# A minibinder for an Apilactobacillus PemK/MazF toxin

The target was this type II toxin-antitoxin system PemK/MazF family toxin: MQNFHFPQGSIIWIDMDPSLGVEQKGRRPALVISTEKVYKYAGLCEVLPITSSNSTYVLKMPLNVSLSDGLKTKGTILVGHGRSIDLSQRNPKYIEMVDESILDDVLNKKHLLYFDN

The starting design was an 80-residue minibinder: MEELFRRILSATDKADMRRLVLEYALEFIEEDREKGFSPEEISEDVRNVVDVFAQIMSHRFGEDFQDLFDILQAEARKLQ

Computed backbone of the complex, before any changes:
């Protein structure tokens, strides 16, 4: 019925699984990194959580990407903690598009998790 | 910390990679303690570090890291 597609590079509000850790659970912003094709064929969306924490992991893990100062959303994208989820049960709400440079950086770092090069 | 991260990514021996991941995670614990984070906050950082490298080591070596996670969680919960 409703279309739950959000473009790759969208920051959205979503309800996260309560079994996740404190930094990644609750109603939180997340970055959509999956494409429309994945949504069309699988009904799923891959998202990366965004946190405002200043812990050593958040600030010093080389995979993590800080959001630019010009965005409404503040914090750090946790690239290593992506999830493929059905947004229909997560109460999604669009916020904004992230910068192309941030999206490119995120996708390059996501690549490091799956390929040894 | 960046040097250890690179060494972990290039490790080819599972025992060596496990040792490096332990060393890396302990540095996060120590720095978080110096910053005054609570044991719960430190435990969350440890979980995040281990989750990242569990993905890499599972793909490379087919190995479960529950014992490493347990050791590091116990360390993280010690009072400062």
């Amino acid at each position: 019925m409703q279309n739950f597609h959000f473009p790759q590079g969208s920051i959205i509000w979503i309800d996260m699984d309560p079994s996740l850790g404190v930094e990644q659970k609750g109603r939180r912003p997340a970055l959509v990194i999956s494409t429309e094709k994945v949504y069309k064929y699988a009904g799923l969306c891959e998202v990366l959580p965004i946190t405002s924490s200043n812990s050593t992991y958040v600030l010093k893990m080389p995979l993590n990407v800080s959001l630019s100062d010009g965005l409404k959303t503040k914090g750090t994208i946790l690239v290593g903690h992506g999830r493929s989820i059905d947004l229909s049960q997560r109460n999604p709400k669009y916020i904004e598009m992230v910068d192309e440079s941030i999206l490119d950086d995120v996708l390059n770092k996501k690549h490091l998790l799956y390929f040894d090069n | 910390m960046e040097e250890l991260f690179r060494r972990i990514l290039s490790a080819t021996d599972k025992a060596d990679m496990r040792r490096l991941v332990l060393e890396y995670a302990l540095e996060f614990i120590e720095e978080d303690r110096e910053k005054g984070f609570s044991p719960e906050e430190i435990s969350e950082d440890v979980r995040n570090v281990v989750d990242v490298f569990a993905q890499i080591m599972s793909h490379r070596f087919g190995e479960d890291f529950q014992d490493l996670f347990d050791i590091l969680q116990a360390e993280a919960r010690k009072l400062q």

The site centered on target residues S55 to L63, with target H81 and D116 also involved, and the binder met it with three helices. Nothing was measured in a lab; structures and outcomes alike were computed.

## Helix 1 and the edges of the site

The first step made M1I, F5N and E40I. Binder M1 had rested against target T56 and K60, and binder F5 against target M61, P62 and L63; binder E40 had no stable contact. The set was likely a setback. The new I1 kept only target K60, and N5 only target P62, suggesting that a small polar residue covered this hydrophobic patch poorly.

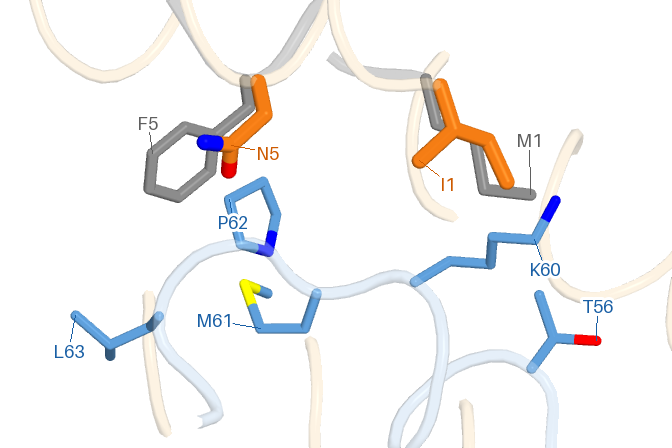
F5N and M1I (old side chains gray, new orange) beside target T56 and K60 to L63 (blue). Only one of the repeated predictions is pictured each time, with dashes for its possible hydrogen bonds; the text follows the consensus of the predictions, so the two can differ.

Again from the start came F5Y, K35Y, E44Q and F53G. Besides the F5 contacts, binder E44 had touched target E23, while binder K35 grazed target N54, T56 and L59, and binder F53 grazed target M61. The predicted outcome was a large loss of affinity. No reliable pose emerged; glycine may have destabilized helix 3.

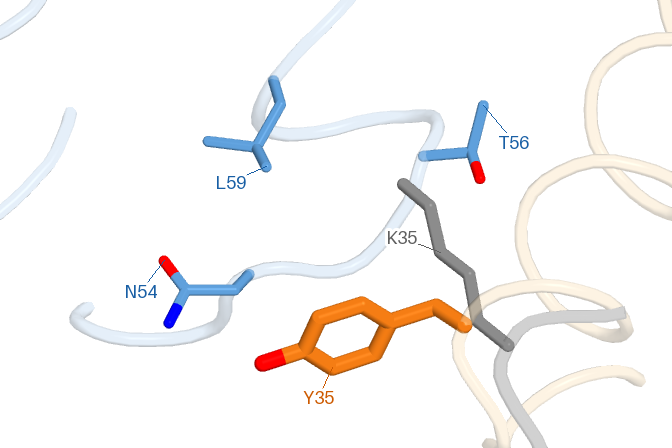
K35Y, overlaid on the earlier pose, near target N54, T56 and L59.

K35Y, E40V, E44L and R47L replaced peripheral charges, including binder R47, which had brushed target V22. In silico, they lowered affinity. Binder L44 lost target E23, although binder D51 gained a hydrogen bond to target H81. The new hydrophobic side chains probably found little to bury against.

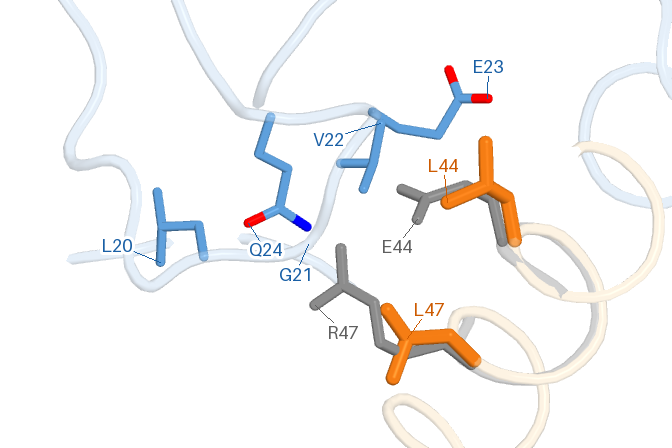
E44L and R47L beside target L20 to Q24.

## Around target T56 and Y57

E31H and D45V altered two binder acids. E31 had formed a salt bridge with target K60, and D45 had hydrogen-bonded to target S55 and the backbone of T56 and Y57. The pair likely weakened predicted binding. All those polar links disappeared, plausibly the cause, though binder V45 still leaned on target Y57.

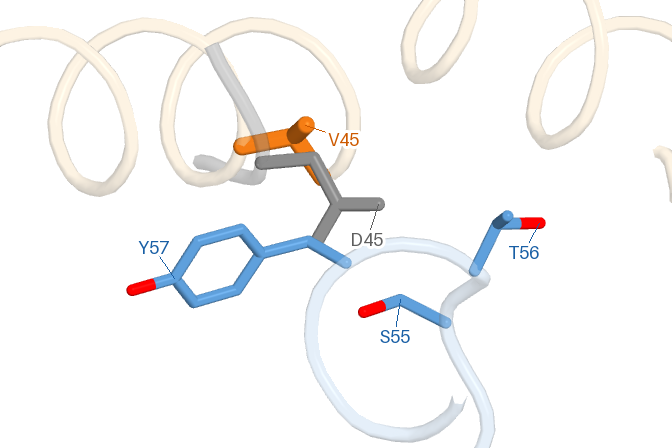
D45V beside target S55, T56 and Y57.

The next step combined D32E, R47K, D51Y and F53L. Binder D32, on helix 2, had hydrogen-bonded to target T56; the other three made only glancing contacts. The prediction was a steep loss of affinity. With no trustworthy pose, the cause remained unclear.

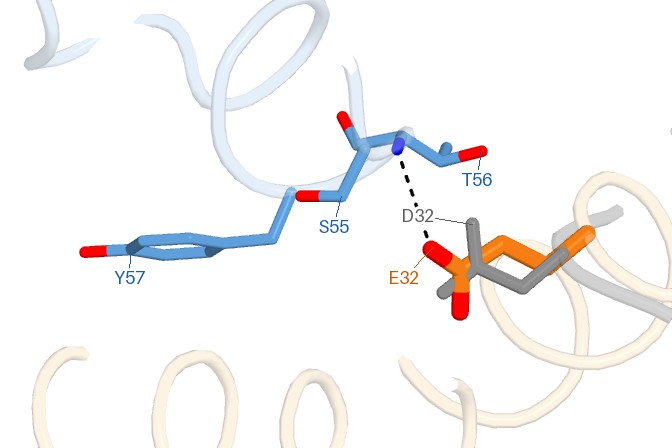
D32E near target S55, T56 and Y57.

F28L, K35A, E40D and H59N followed. Of the original residues, only binder F28, on helix 2, had firm contacts, with target T56 and Y57. In silico, affinity rose, making this the best design so far. Binder L28 kept both partners, while binder E2 and F53 settled against target P62 and M61, respectively. Leucine may have allowed a closer fit, but no substitution was tested alone.

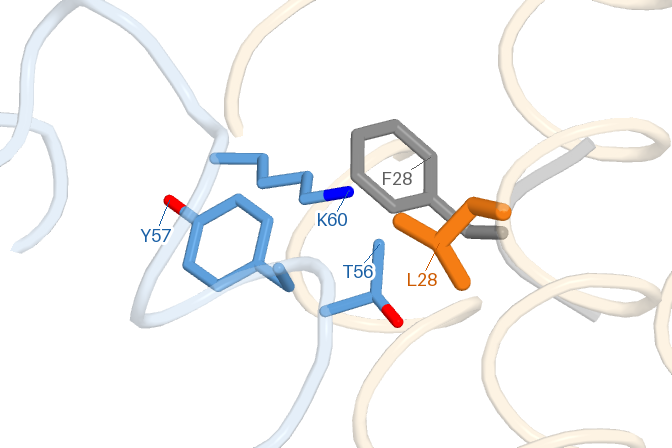
F28L beside target T56, Y57 and K60.

## The patch at target M61 and P62

On this new background came M1Y, F5W and R60G. Binder M1 had skimmed target T56 and K60, binder F5 covered its patch, and binder R60 formed a salt bridge with target D116. The trio was likely a major setback. The binder could not be placed confidently; oversized rings or removal of the bridge could have been responsible.

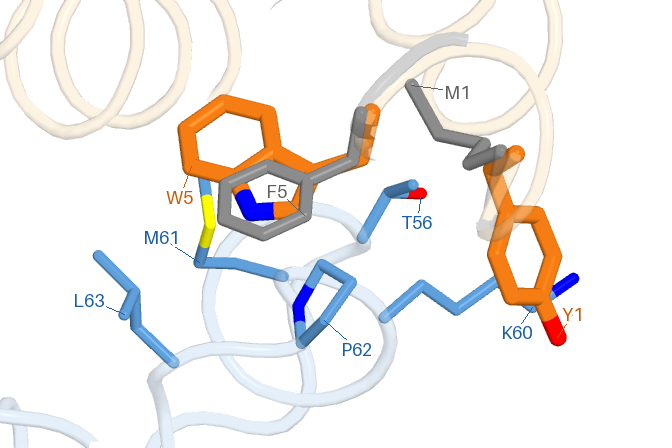
F5W and M1Y, overlaid on the earlier pose, near target T56 and K60 to L63.

E2D, Y24F, L28E and R60L changed residues that had met target P62, M61, the T56/Y57 pair and D116, respectively. The predicted result was much weaker binding. No dependable pose was found, but burying a charge at binder position 28 was a plausible cost.

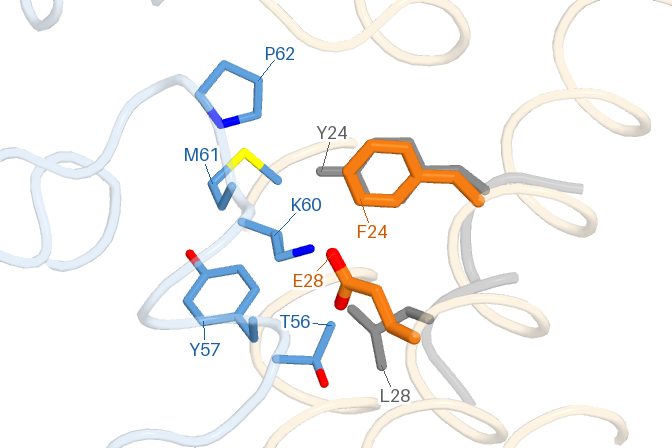
L28E and Y24F near target T56, Y57, K60, M61 and P62.

## Helix 3 and target Y57 and H81

F5H, D45E and D51L changed the binder's contacts with the target M61 patch, S55 to Y57, and, more marginally, H81. In silico, affinity fell sharply. The pose was unresolved; glutamate may have been too long to reproduce aspartate's hydrogen bonds, and histidine too polar for the patch.

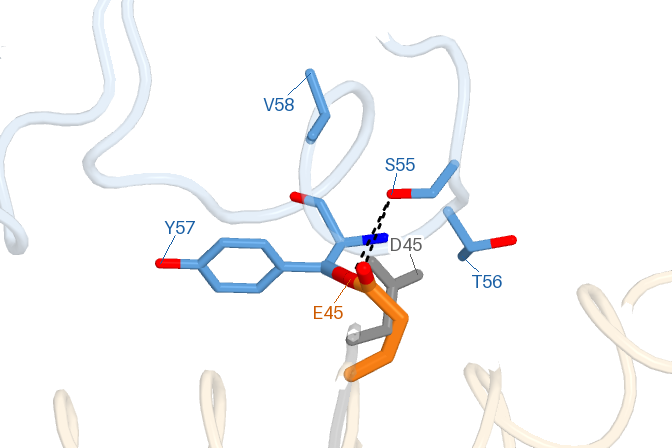
D45E beside target S55 to V58.

Next came E2K, D32P, D45L and D51Y, at residues that had touched target P62, hydrogen-bonded along target S55 to Y57, or grazed target H81. This was likely a severe setback. No convincing complex emerged, perhaps because both hydrogen-bonding acids were gone and proline strained helix 2.

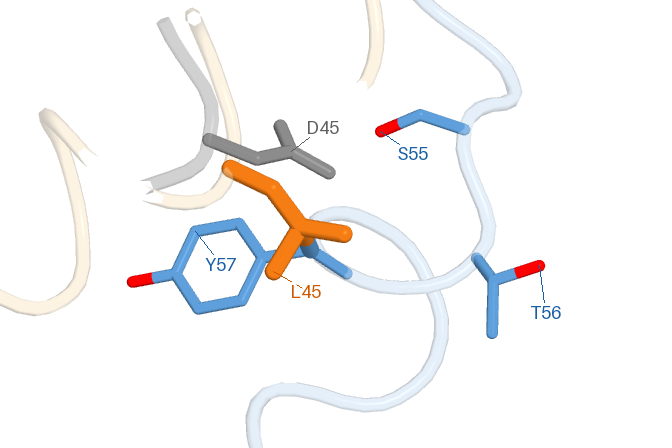
D45L beside target S55, T56 and Y57.

Y24W, F37E and N48M replaced residues lying against target M61, N54/S55 and Y57/H81, respectively. The predicted outcome was a gain of affinity, and all three were carried forward. Binder W24 and M48 kept their partners, while E37, in a binder loop, lost contact. Binder L9 reached target L112, binder V52 reached target M61, and binder D32 lost its backbone hydrogen bond to target T56. Larger nonpolar surfaces at positions 24 and 48 may have improved packing.

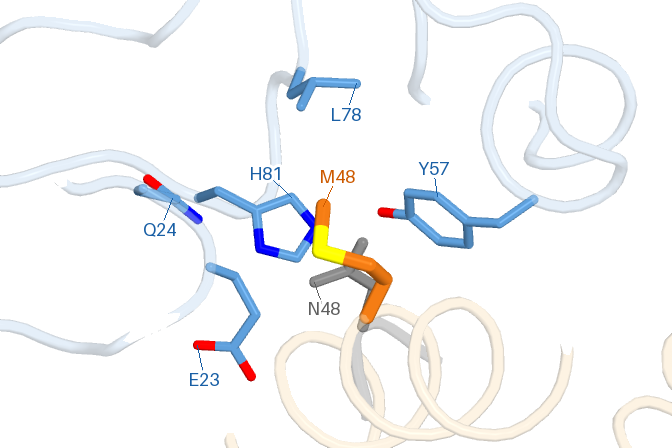
N48M among target E23, Q24, Y57, L78 and H81.

M17R, M48E and F53L came next. Binder M17 had no stable contact, whereas binder M48 lay against target Y57 and H81, and binder F53 against target M61. In silico, affinity dropped steeply. The placement was uncertain; a charge at position 48 or loss of the ring at 53 may have disrupted packing.

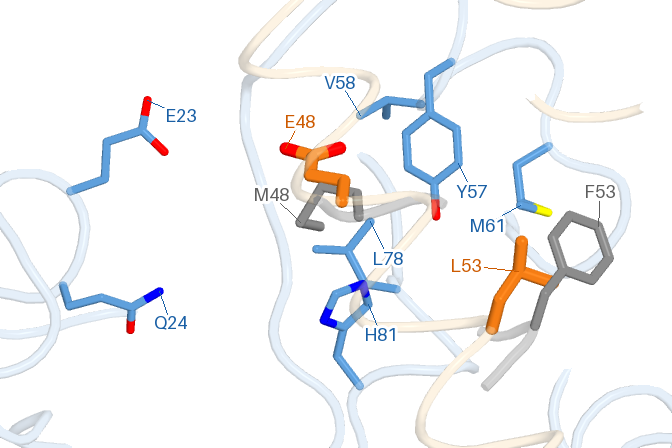
M48E and F53L near target E23, Y57, M61 and H81.

D32S and V49A shortened two binder side chains: D32 had hydrogen-bonded to target T56, and V49 had pressed on target Y57. The pair was likely an improvement and joined the best design so far. Binder A49 still met target Y57. Binder S32 only brushed target T56, but binder E37 now hydrogen-bonded to that residue's side chain and backbone, apparently inheriting aspartate's role.

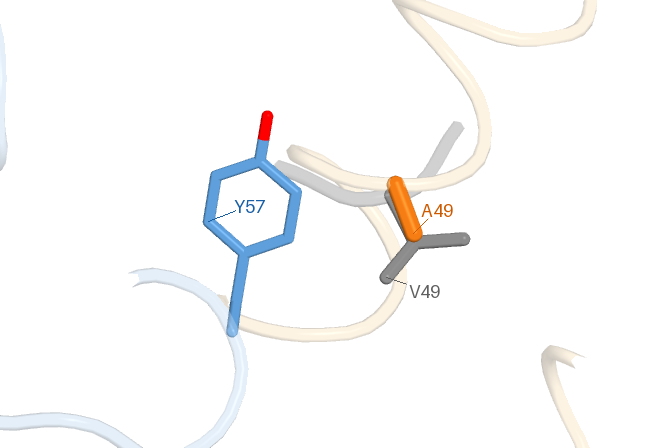
V49A beside target Y57.

A49R and D51P changed helix 3 where it had rested on target Y57 and skimmed target H81. A large loss of affinity was predicted. There was no credible pose to inspect, but arginine probably crowded a tight space, and proline tends to break helices.

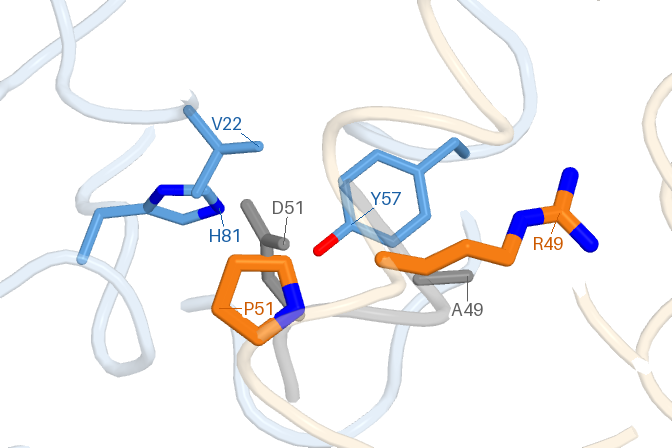
D51P and A49R near target V22, Y57 and H81.

## The center and the target's C-terminal end

M48H and R60I replaced one residue touching target E23, Y57 and H81, and another touching target D116. In silico, affinity declined. Binder H48 kept both ring contacts and traded target E23 for a hydrogen bond to target Q24, while binder I60 had no lasting partner. The new bond seemingly did not repay the lost packing.

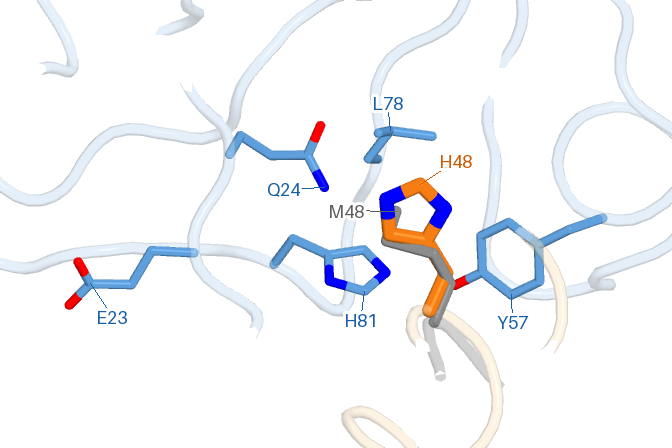
M48H among target E23, Q24, Y57, L78 and H81.

M1A, L9E, D45G and A49S altered residues contacting target K60, L112, S55/Y57 and Y57, respectively. They were likely a setback. Binder E9 and S49 kept their partners, but A1 lost contact and G45 lost aspartate's hydrogen bonds, probably part of the cost.

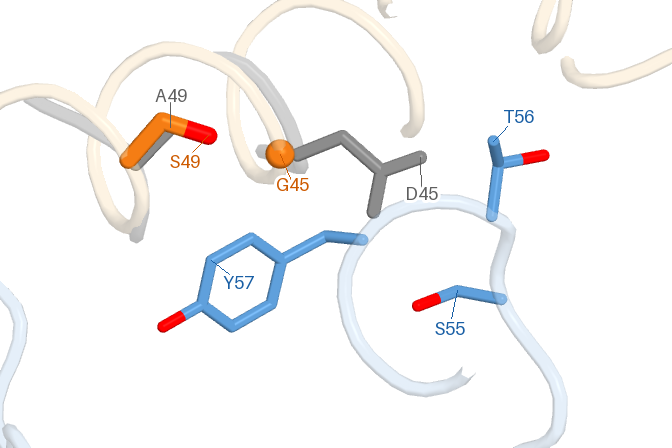
D45G and A49S beside target S55, T56 and Y57.

## The whole interface

The best design overall, predicted to bind far better than the start, carried Y24W, F28L, D32S, K35A, F37E, E40D, N48M, V49A and H59N: MEELFRRILSATDKADMRRLVLEWALELIEESREAGESPDEISEDVRMAVDVFAQIMSNRFGEDFQDLFDILQAEARKLQ

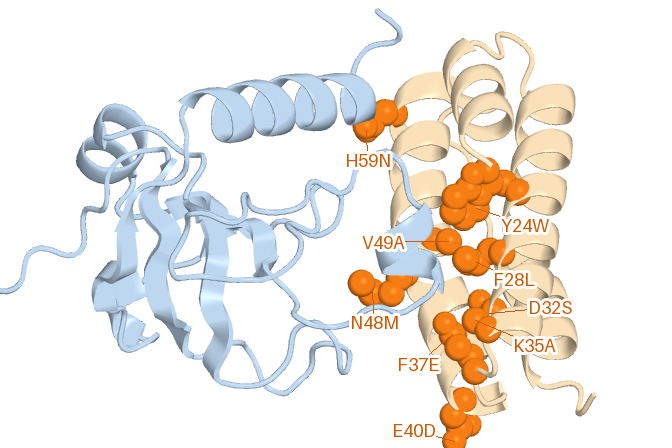
The final complex, with the target pale blue, the binder pale orange and changed side chains as orange spheres.

Because substitutions came in groups, lessons about single positions remained inferences. The predictions favored acids hydrogen-bonding along target S55 to Y57: aspartate at binder position 45, and glutamate at 37 paired with serine at 32. Around target Y57, they favored nonpolar binder residues: leucine at 28, methionine at 48 and a small alanine at 49. Binder F5 and W24 covered the target M61 patch, while binder E31 paired with target K60 and binder R60 met target D116.

The predictions disfavored every variant that replaced binder F5, D45, D51, F53 or R60. They also argued against charges at binder positions 28, 48 and 49, and against proline or glycine within the helices.